# Side chains at the interface of a minibinder and a flavodoxin-like protein

The target is a flavodoxin-like domain-containing protein from *Campylobacter ureolyticus*.

Target sequence: MTLVVYFSATGNTANLAKKISKITNGEIYEIKPKVPYIDKDLDWWDDKCRANTEMRENLRPEILGEIDISKFDTIFLGFPIWWYKAPVIINSFLEKYDFNGKIIIPFVTSGSSSYGDTNLALLNSCKGGILKNGVRFDVNISQNELEKWVKNSLNK

Starting minibinder sequence: MTKEEKEEARKIARKLAFKLLEEENLSVEDGFNLFVMLLKIIEESDSVEEAERRVKEAIKEFKKELHQ

A model of the two together, with the target as the first chain:
Amino acid sequence: MTLVVYFSATGNTANLAKKISKITNGEIYEIKPKVPYIDKDLDWWDDKCRANTEMRENLRPEILGEIDISKFDTIFLGFPIWWYKAPVIINSFLEKYDFNGKIIIPFVTSGSSSYGDTNLALLNSCKGGILKNGVRFDVNISQNELEKWVKNSLNK
Amino acid sequence: MTKEEKEEARKIARKLAFKLLEEENLSVEDGFNLFVMLLKIIEESDSVEEAERRVKEAIKEFKKELHQ
Repeated sequence: MTLVVYFSATGNTANLAKKISKITNGEIYEIKPKVPYIDKDLDWWDDKCRANTEMRENLRPEILGEIDISKFDTIFLGFPIWWYKAPVIINSFLEKYDFNGKIIIPFVTSGSSSYGDTNLALLNSCKGGILKNGVRFDVNISQNELEKWVKNSLNK
Repeated sequence: MTKEEKEEARKIARKLAFKLLEEENLSVEDGFNLFVMLLKIIEESDSVEEAERRVKEAIKEFKKELHQ
């Protein structure tokens, strides 16, 4: 069974996650920070903005709620790329669960920035799980290209 | 560089980024990634002049990537 988990600060990742959920017929789950991000938290020129502070200090923002992942064997994990890696709230999510016997497939959004060091940054938080190589998507990816990637990811 | 020189270089980097990228609509993600790249250049540079030169070149290369 497939689960699509995502964090979205600006909506782009949420839109892609919904498309993947429809393609896989997978259940969808939003990682919601306990304190929602607002525009000033995402002002990337401000060294002291919340997002920059969280990444620099390798924090673990608190997540609102929980999900039972026991029935899922494949997890698509979606997020924007911050600092060429996952926002640290993704580490907060991963560290709450045991992923033994589960495959984790990252998908990331950015305008043009690369996938970067994302798998290295997430690896220790995925104990028990198989962290696959993820892919960066432009928010305007065609439906056909997305379906092809999803099918390939499930067959590997 | 001293703390004051680094702050001067940061101000110059901001001006160059806004000037060279003024017609671009950067996503939040691209902004965070550009920011961390420029901060690294400033930390590694031995002078404000070196930082300014390297920042200008990095922004021009980043702009090319936006159109790839």

All structures and binding effects described here are computed rather than measured, and they may be mistaken.

## Around the target's tryptophan pair and serine loop

The first mutant carries R14V in helix 1 of the binder, where the arginine lies against target W45. It is predicted to bind far worse than the starting design, and the model cannot place it reliably on the target. Valine is probably too short to cover the tryptophan ring, and its branching near the backbone suits a helix poorly.

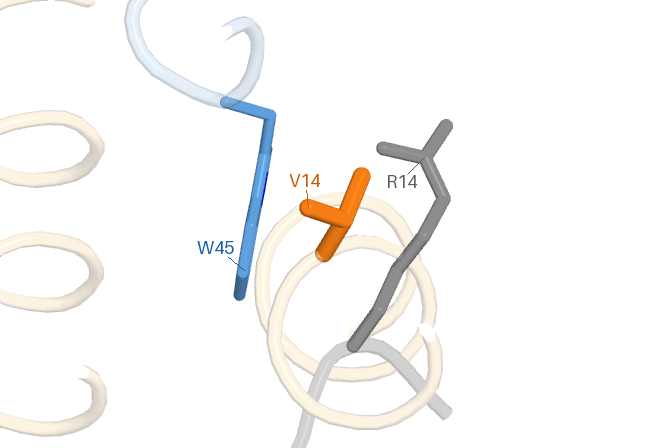
R14V is overlaid on the starting pose, with the old side chain in gray, the new one in orange and target W45 in blue. Only one of the repeated predictions is pictured each time, with dashes for its possible hydrogen bonds; the description keeps to bonds found in a majority of the models.

R14K exchanges the same arginine beside target W45 for lysine. This mutant scores above the starting design and becomes the template, the best design so far, on which further mutations are made. Lysine still rests on W45, plausibly because it shares arginine's long, positively charged shape. The gain may arise elsewhere: binder E29 forms a hydrogen bond to target T10, and binder D30 and N33 bond to the backbone of target G111 and I81, respectively. In exchange, E29 leaves target I81 and S110, and D30 loses its bond to the backbone of target S113.

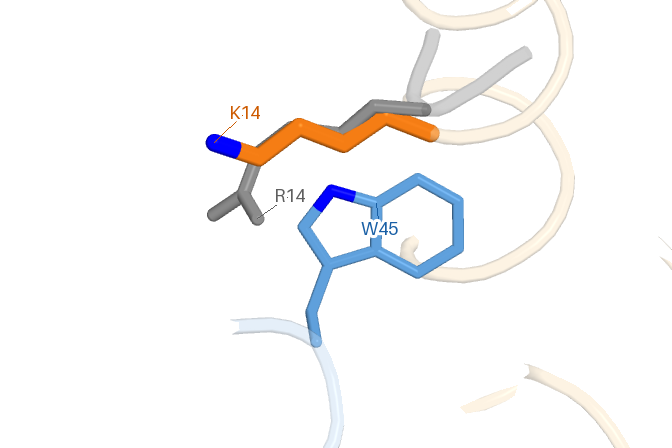
R14K is shown beside target W45.

In helix 2, D30E lengthens an aspartate that touches target G111 and hydrogen-bonds to the backbone of G111 and S112. The mutation is predicted to weaken binding greatly, and no dependable pose emerges. Because the charge is unchanged, geometry is the likely cause: an extra methylene would carry the carboxylate past the spot where the loop's backbone can meet it.

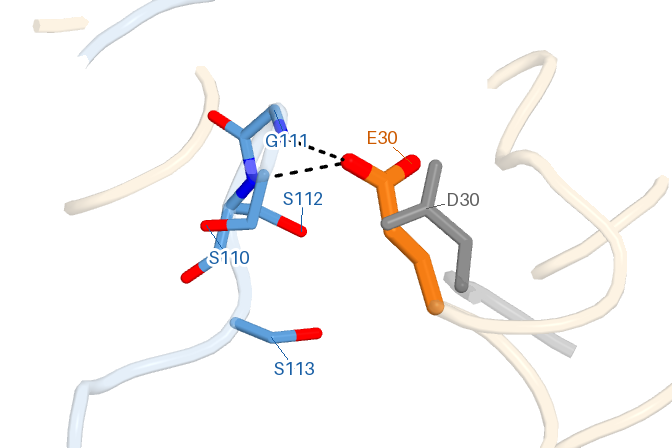
D30E appears with target S110, G111, S112 and S113.

Further along helix 2, F35L replaces a phenylalanine that contacts target W44, W45, D47 and N52. The mutant scores far below the template, and its position on the target is uncertain. Leucine is hydrophobic too, but it may lack the reach and the flat face needed to lie against the tryptophans.

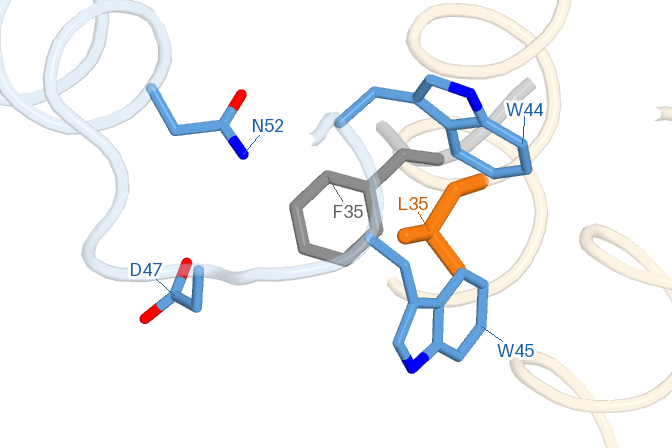
F35L is laid onto the template's pose among target W44, W45, D47 and N52.

Back in helix 1, L21A shortens a leucine that leans on target W44. The mutant is predicted to bind much more tightly, so the template now carries R14K/L21A. Alanine still touches W44, while binder D30 gains a hydrogen bond to the side chain of target S112 and binder N33 loses its packing against target I81. A methyl group appears to be enough here, and removing the extra bulk may let the binder settle more comfortably around the tryptophan.

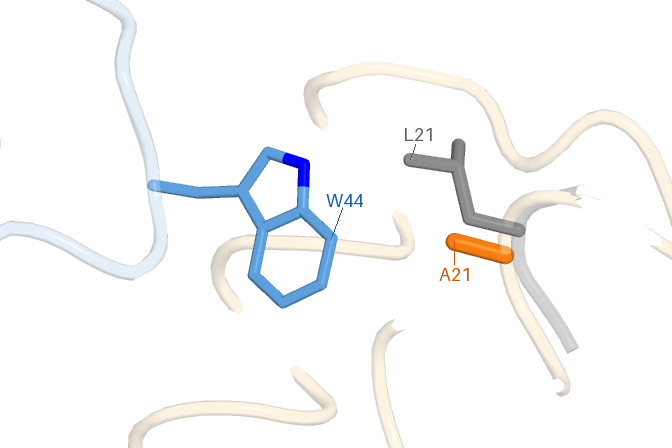
L21A is shown next to target W44.

## The flanking helices and the start of helix 2

F62T puts a small polar residue into helix 3, in place of a phenylalanine that only grazes target Y84, S112 and S113. By the model, this mutant is far less likely to bind than the template. Threonine makes no lasting contact, and the binder shifts: its A17 leaves target W45, and its V28 and E29 meet target W44 in place of F18 and A21. The faint contacts of F62 hardly explain so large an effect. The ring may also help hold the binder's helices together.

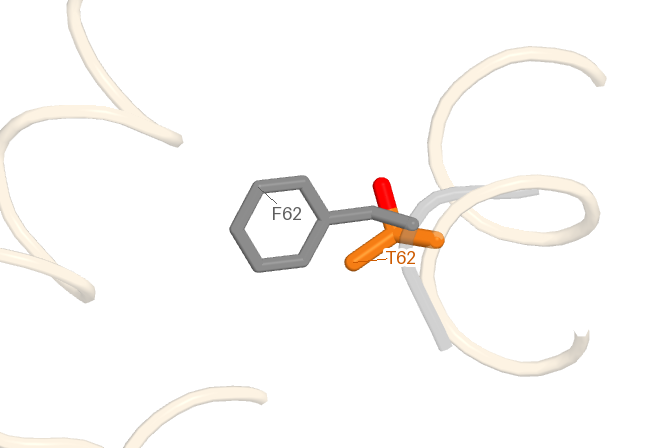
F62T is shown with the template laid onto the mutant's pose.

K14F places an aromatic ring where the binder's lysine rests on target W45. The mutation is predicted to weaken binding. Phenylalanine only brushes W45, and the binder loses the contacts of A17 with W45 and F18 with target W44, as well as the E29 hydrogen bond to target T10. New contacts with target S110 and W83 apparently do not compensate. Taken with valine, this suggests that position 14 suits a long, flexible, positive side chain better than a hydrophobic one.

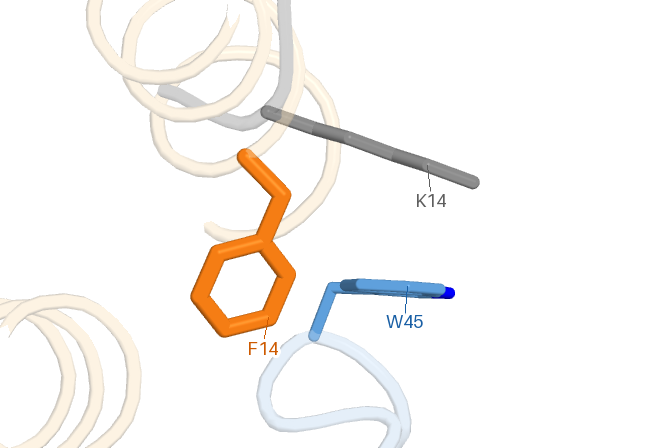
K14F is drawn with target W45.

Near the start of helix 2, E29R reverses the charge of a glutamate that hydrogen-bonds to target T10 and sits against target P80. The mutant is predicted to bind far more weakly, with no trustworthy placement. Arginine cannot accept a hydrogen bond as the carboxylate does, and it may also be too large for the site.

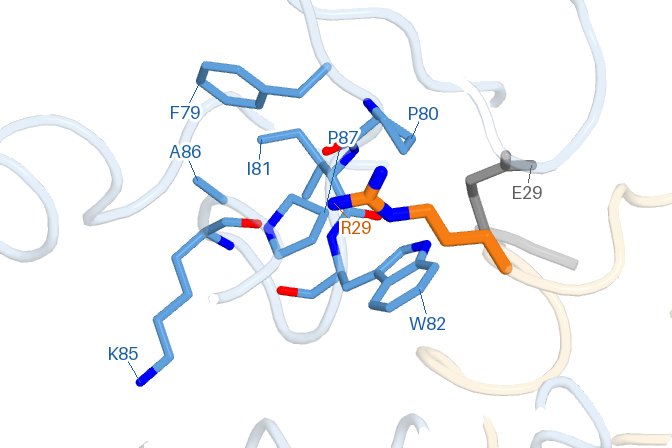
E29R is overlaid on the template's pose near target F79, P80, I81, W82 and K85.

E65A removes a carboxylate from helix 3, where the glutamate makes only glancing contact with target S112. This mutant scores far below the template. Alanine has no stable partner on the target, and the pose changes. Binder K14 gains a salt bridge to target D47, but binder A17, F18 and A21 lose contacts with the tryptophan pair. The light touch on S112 does not account for this rearrangement.

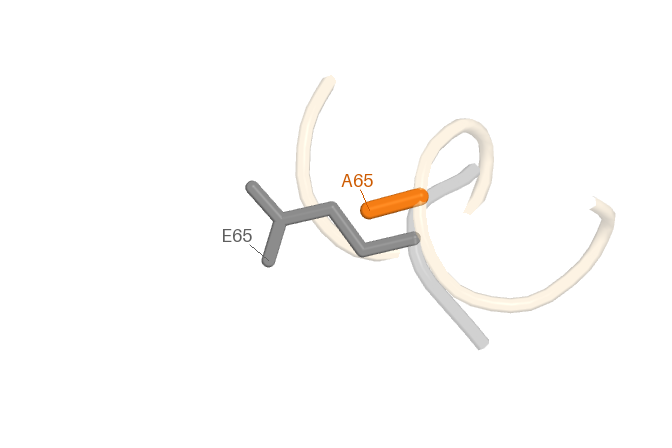
E65A is shown with the template superimposed on the mutant's pose.

## The middle of helix 2 and the contacts near target S112

G31I adds a branched side chain to helix 2, at a glycine that just skims target W44. The mutation is predicted to weaken binding sharply, and the model finds no convincing complex. Glycine is generally a poor helix former, but here its lack of a side chain may be what lets the helix approach the tryptophan.

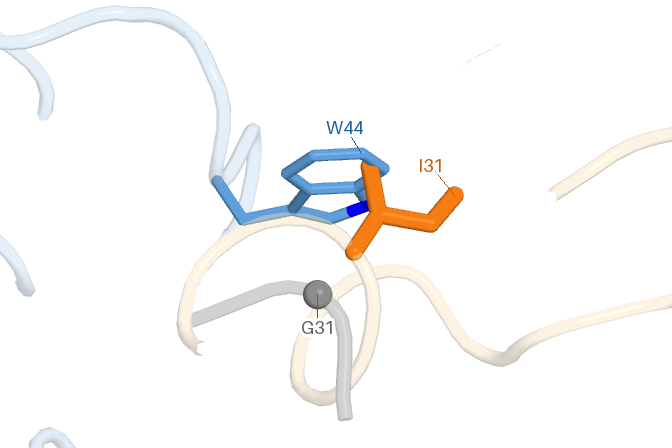
G31I is laid onto the template's pose beside target W44.

Next door, F32W enlarges a binder phenylalanine nestled among target L42, W44, A51, N52 and W82. The mutant is predicted to bind much worse. The new tryptophan touches target W44, D47, N52 and W83 and hydrogen-bonds to N52, but it no longer reaches L42, A51 or W82. The binder moves as well, gaining polar contacts through K14 while losing packing at A17, F18 and A21. The pocket probably fits a phenyl ring but not the larger indole, and the added hydrogen bonds do not seem to repay the lost fit.

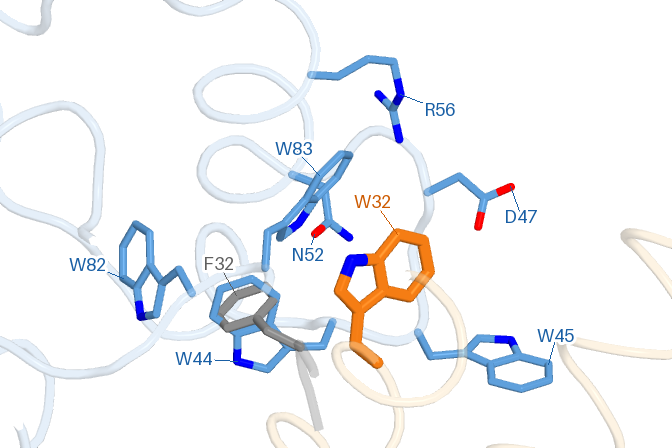
F32W appears among target W44, W45, D47, N52, R56, W82 and W83.

D30V makes binder position 30 hydrophobic. In the current template, this aspartate hydrogen-bonds to both the backbone and the side chain of target S112. The model rates the mutant far less likely to bind and gives it no reliable pose. Valine can make neither bond. Together with D30E, this suggests that the serine loop needs a hydrogen-bond acceptor held at aspartate's length.

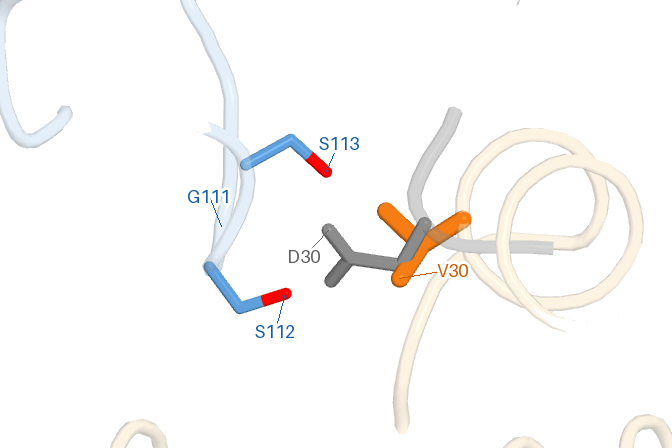
D30V is overlaid on the template's pose by target G111, S112 and S113.

E65N swaps the helix 3 glutamate at the fringe of target S112 for a shorter, neutral, polar residue. The mutant is predicted to bind far more weakly than the template. Asparagine holds no consistent contact, and the binder shifts much as it does with alanine, bringing its V28 and E29 onto target W44 at the expense of helix 1. Polarity alone seems insufficient. Glutamate's charge or length may matter, though the contacts do not show how.

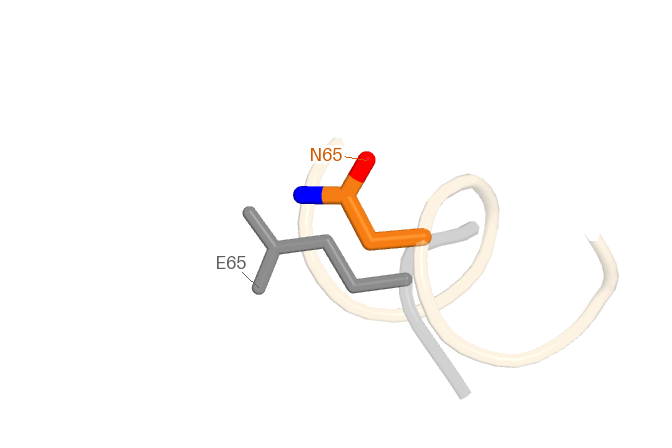
E65N is shown with the template aligned to the mutant's pose.

## Where helix 2 faces target W44 and W45

G31Y introduces an aromatic ring at the binder glycine that lightly touches target W44. The mutant scores far below the template and cannot be positioned with confidence. Tyrosine can stack on tryptophan when there is room, but here it more likely crowds either the target or the binder's own neighboring residues.

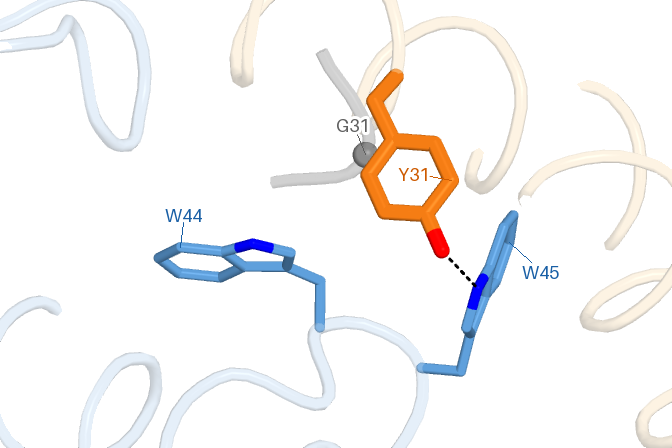
G31Y is drawn with target W44 and W45.

F35Q substitutes a neutral amide for the binder ring that lies against target W44, W45, D47 and N52. This mutation is predicted to weaken binding severely, leaving the bound arrangement unclear. Like leucine, glutamine probably gives up much of the contact with the tryptophans without supplying a strong interaction in return.

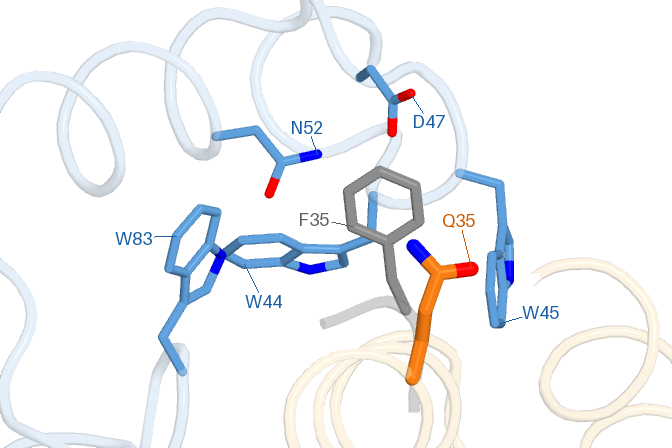
F35Q is shown among target W44, W45, D47, N52 and W83.

G31L gives the binder glycine near target W44 a hydrophobic side chain that favors helices. The mutant is predicted to bind far worse, again without a credible pose. Isoleucine, tyrosine and leucine differ in shape and helix preference, so their shared outcome points to a lack of space.

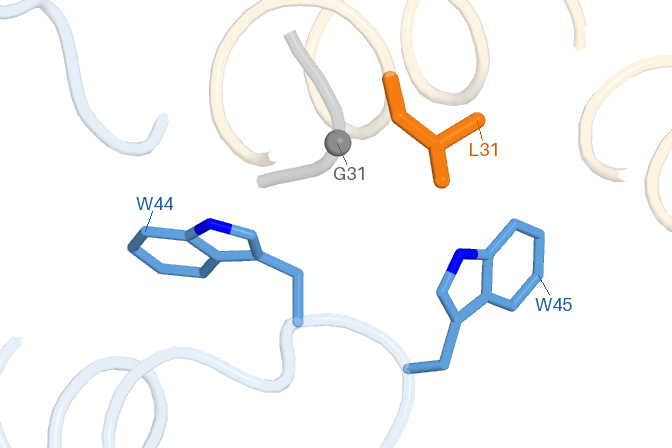
G31L appears beside target W44 and W45.

F35R brings a long, positively charged side chain to the site where the binder's phenylalanine meets target W44, W45, D47 and N52. The mutation is predicted to strengthen binding and joins the template. Arginine keeps the packing against W44, W45 and D47, and adds a hydrogen bond to the backbone of W45 and a salt bridge with D47. Its position no longer contacts N52, binder A17 and L38 come away from W45, and binder V36 leaves target Y84. The flat guanidinium group probably stands in for the ring against the tryptophans while also pairing with the nearby negative charge, a combination that neither leucine nor glutamine offers.

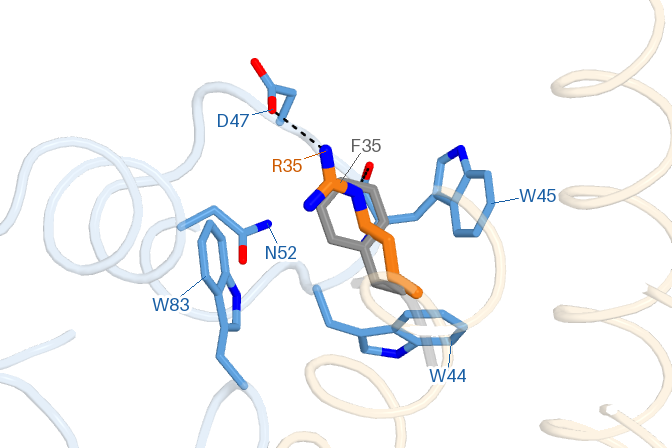
F35R is shown among target W44, W45, D47, N52 and W83.

## The interface as a whole

The best design of the series is R14K/L21A/F35R. It has a confidently modelled interface and is predicted to bind far better than the starting design.

Final sequence: MTKEEKEEARKIAKKLAFKLAEEENLSVEDGFNLRVMLLKIIEESDSVEEAERRVKEAIKEFKKELHQ

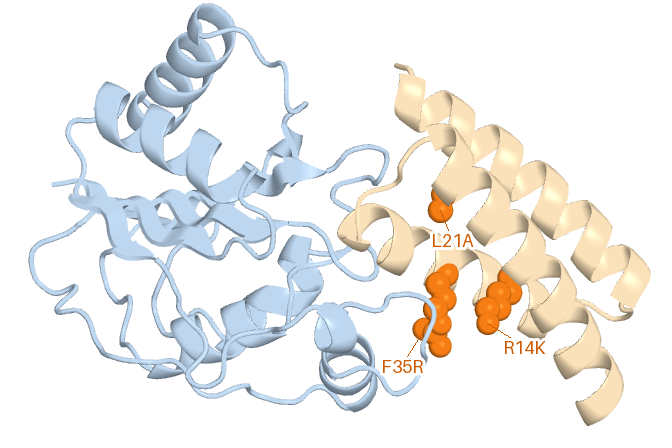
The whole complex shows the target in pale blue and the binder in pale orange, with the R14K/L21A/F35R side chains as orange spheres.

The predictions favor a binder whose helix 2 carries most of the interface. On the polar side, binder E29 hydrogen-bonds to target T10, and binder D30 meets the backbone of target S112, where both a longer acid and a hydrophobic residue fare badly. Binder N33, which no mutant tests, bonds to the backbone of target I81, W83 and Y84 and to the side chain of target S113.

Around target W44 and W45, the model prefers a close match of size and shape. That means phenylalanine at binder position 32, glycine at 31 and alanine rather than leucine at 21. Position 35 does best with a far-reaching, flat group, preferably an arginine that also pairs with target D47, and position 14 does best with lysine against W45. In helix 3, the predictions favor keeping F62 and E65, both of which lie against target S112 in the final complex.

The changes to avoid, by the model, are bulk at binder position 31, a larger ring at 32, charge reversal at 29, valine or phenylalanine at 14, and leucine or glutamine at 35. Positions 31, 62 and 65 add a broader caution: a residue that hardly contacts the target can still matter greatly to predicted binding.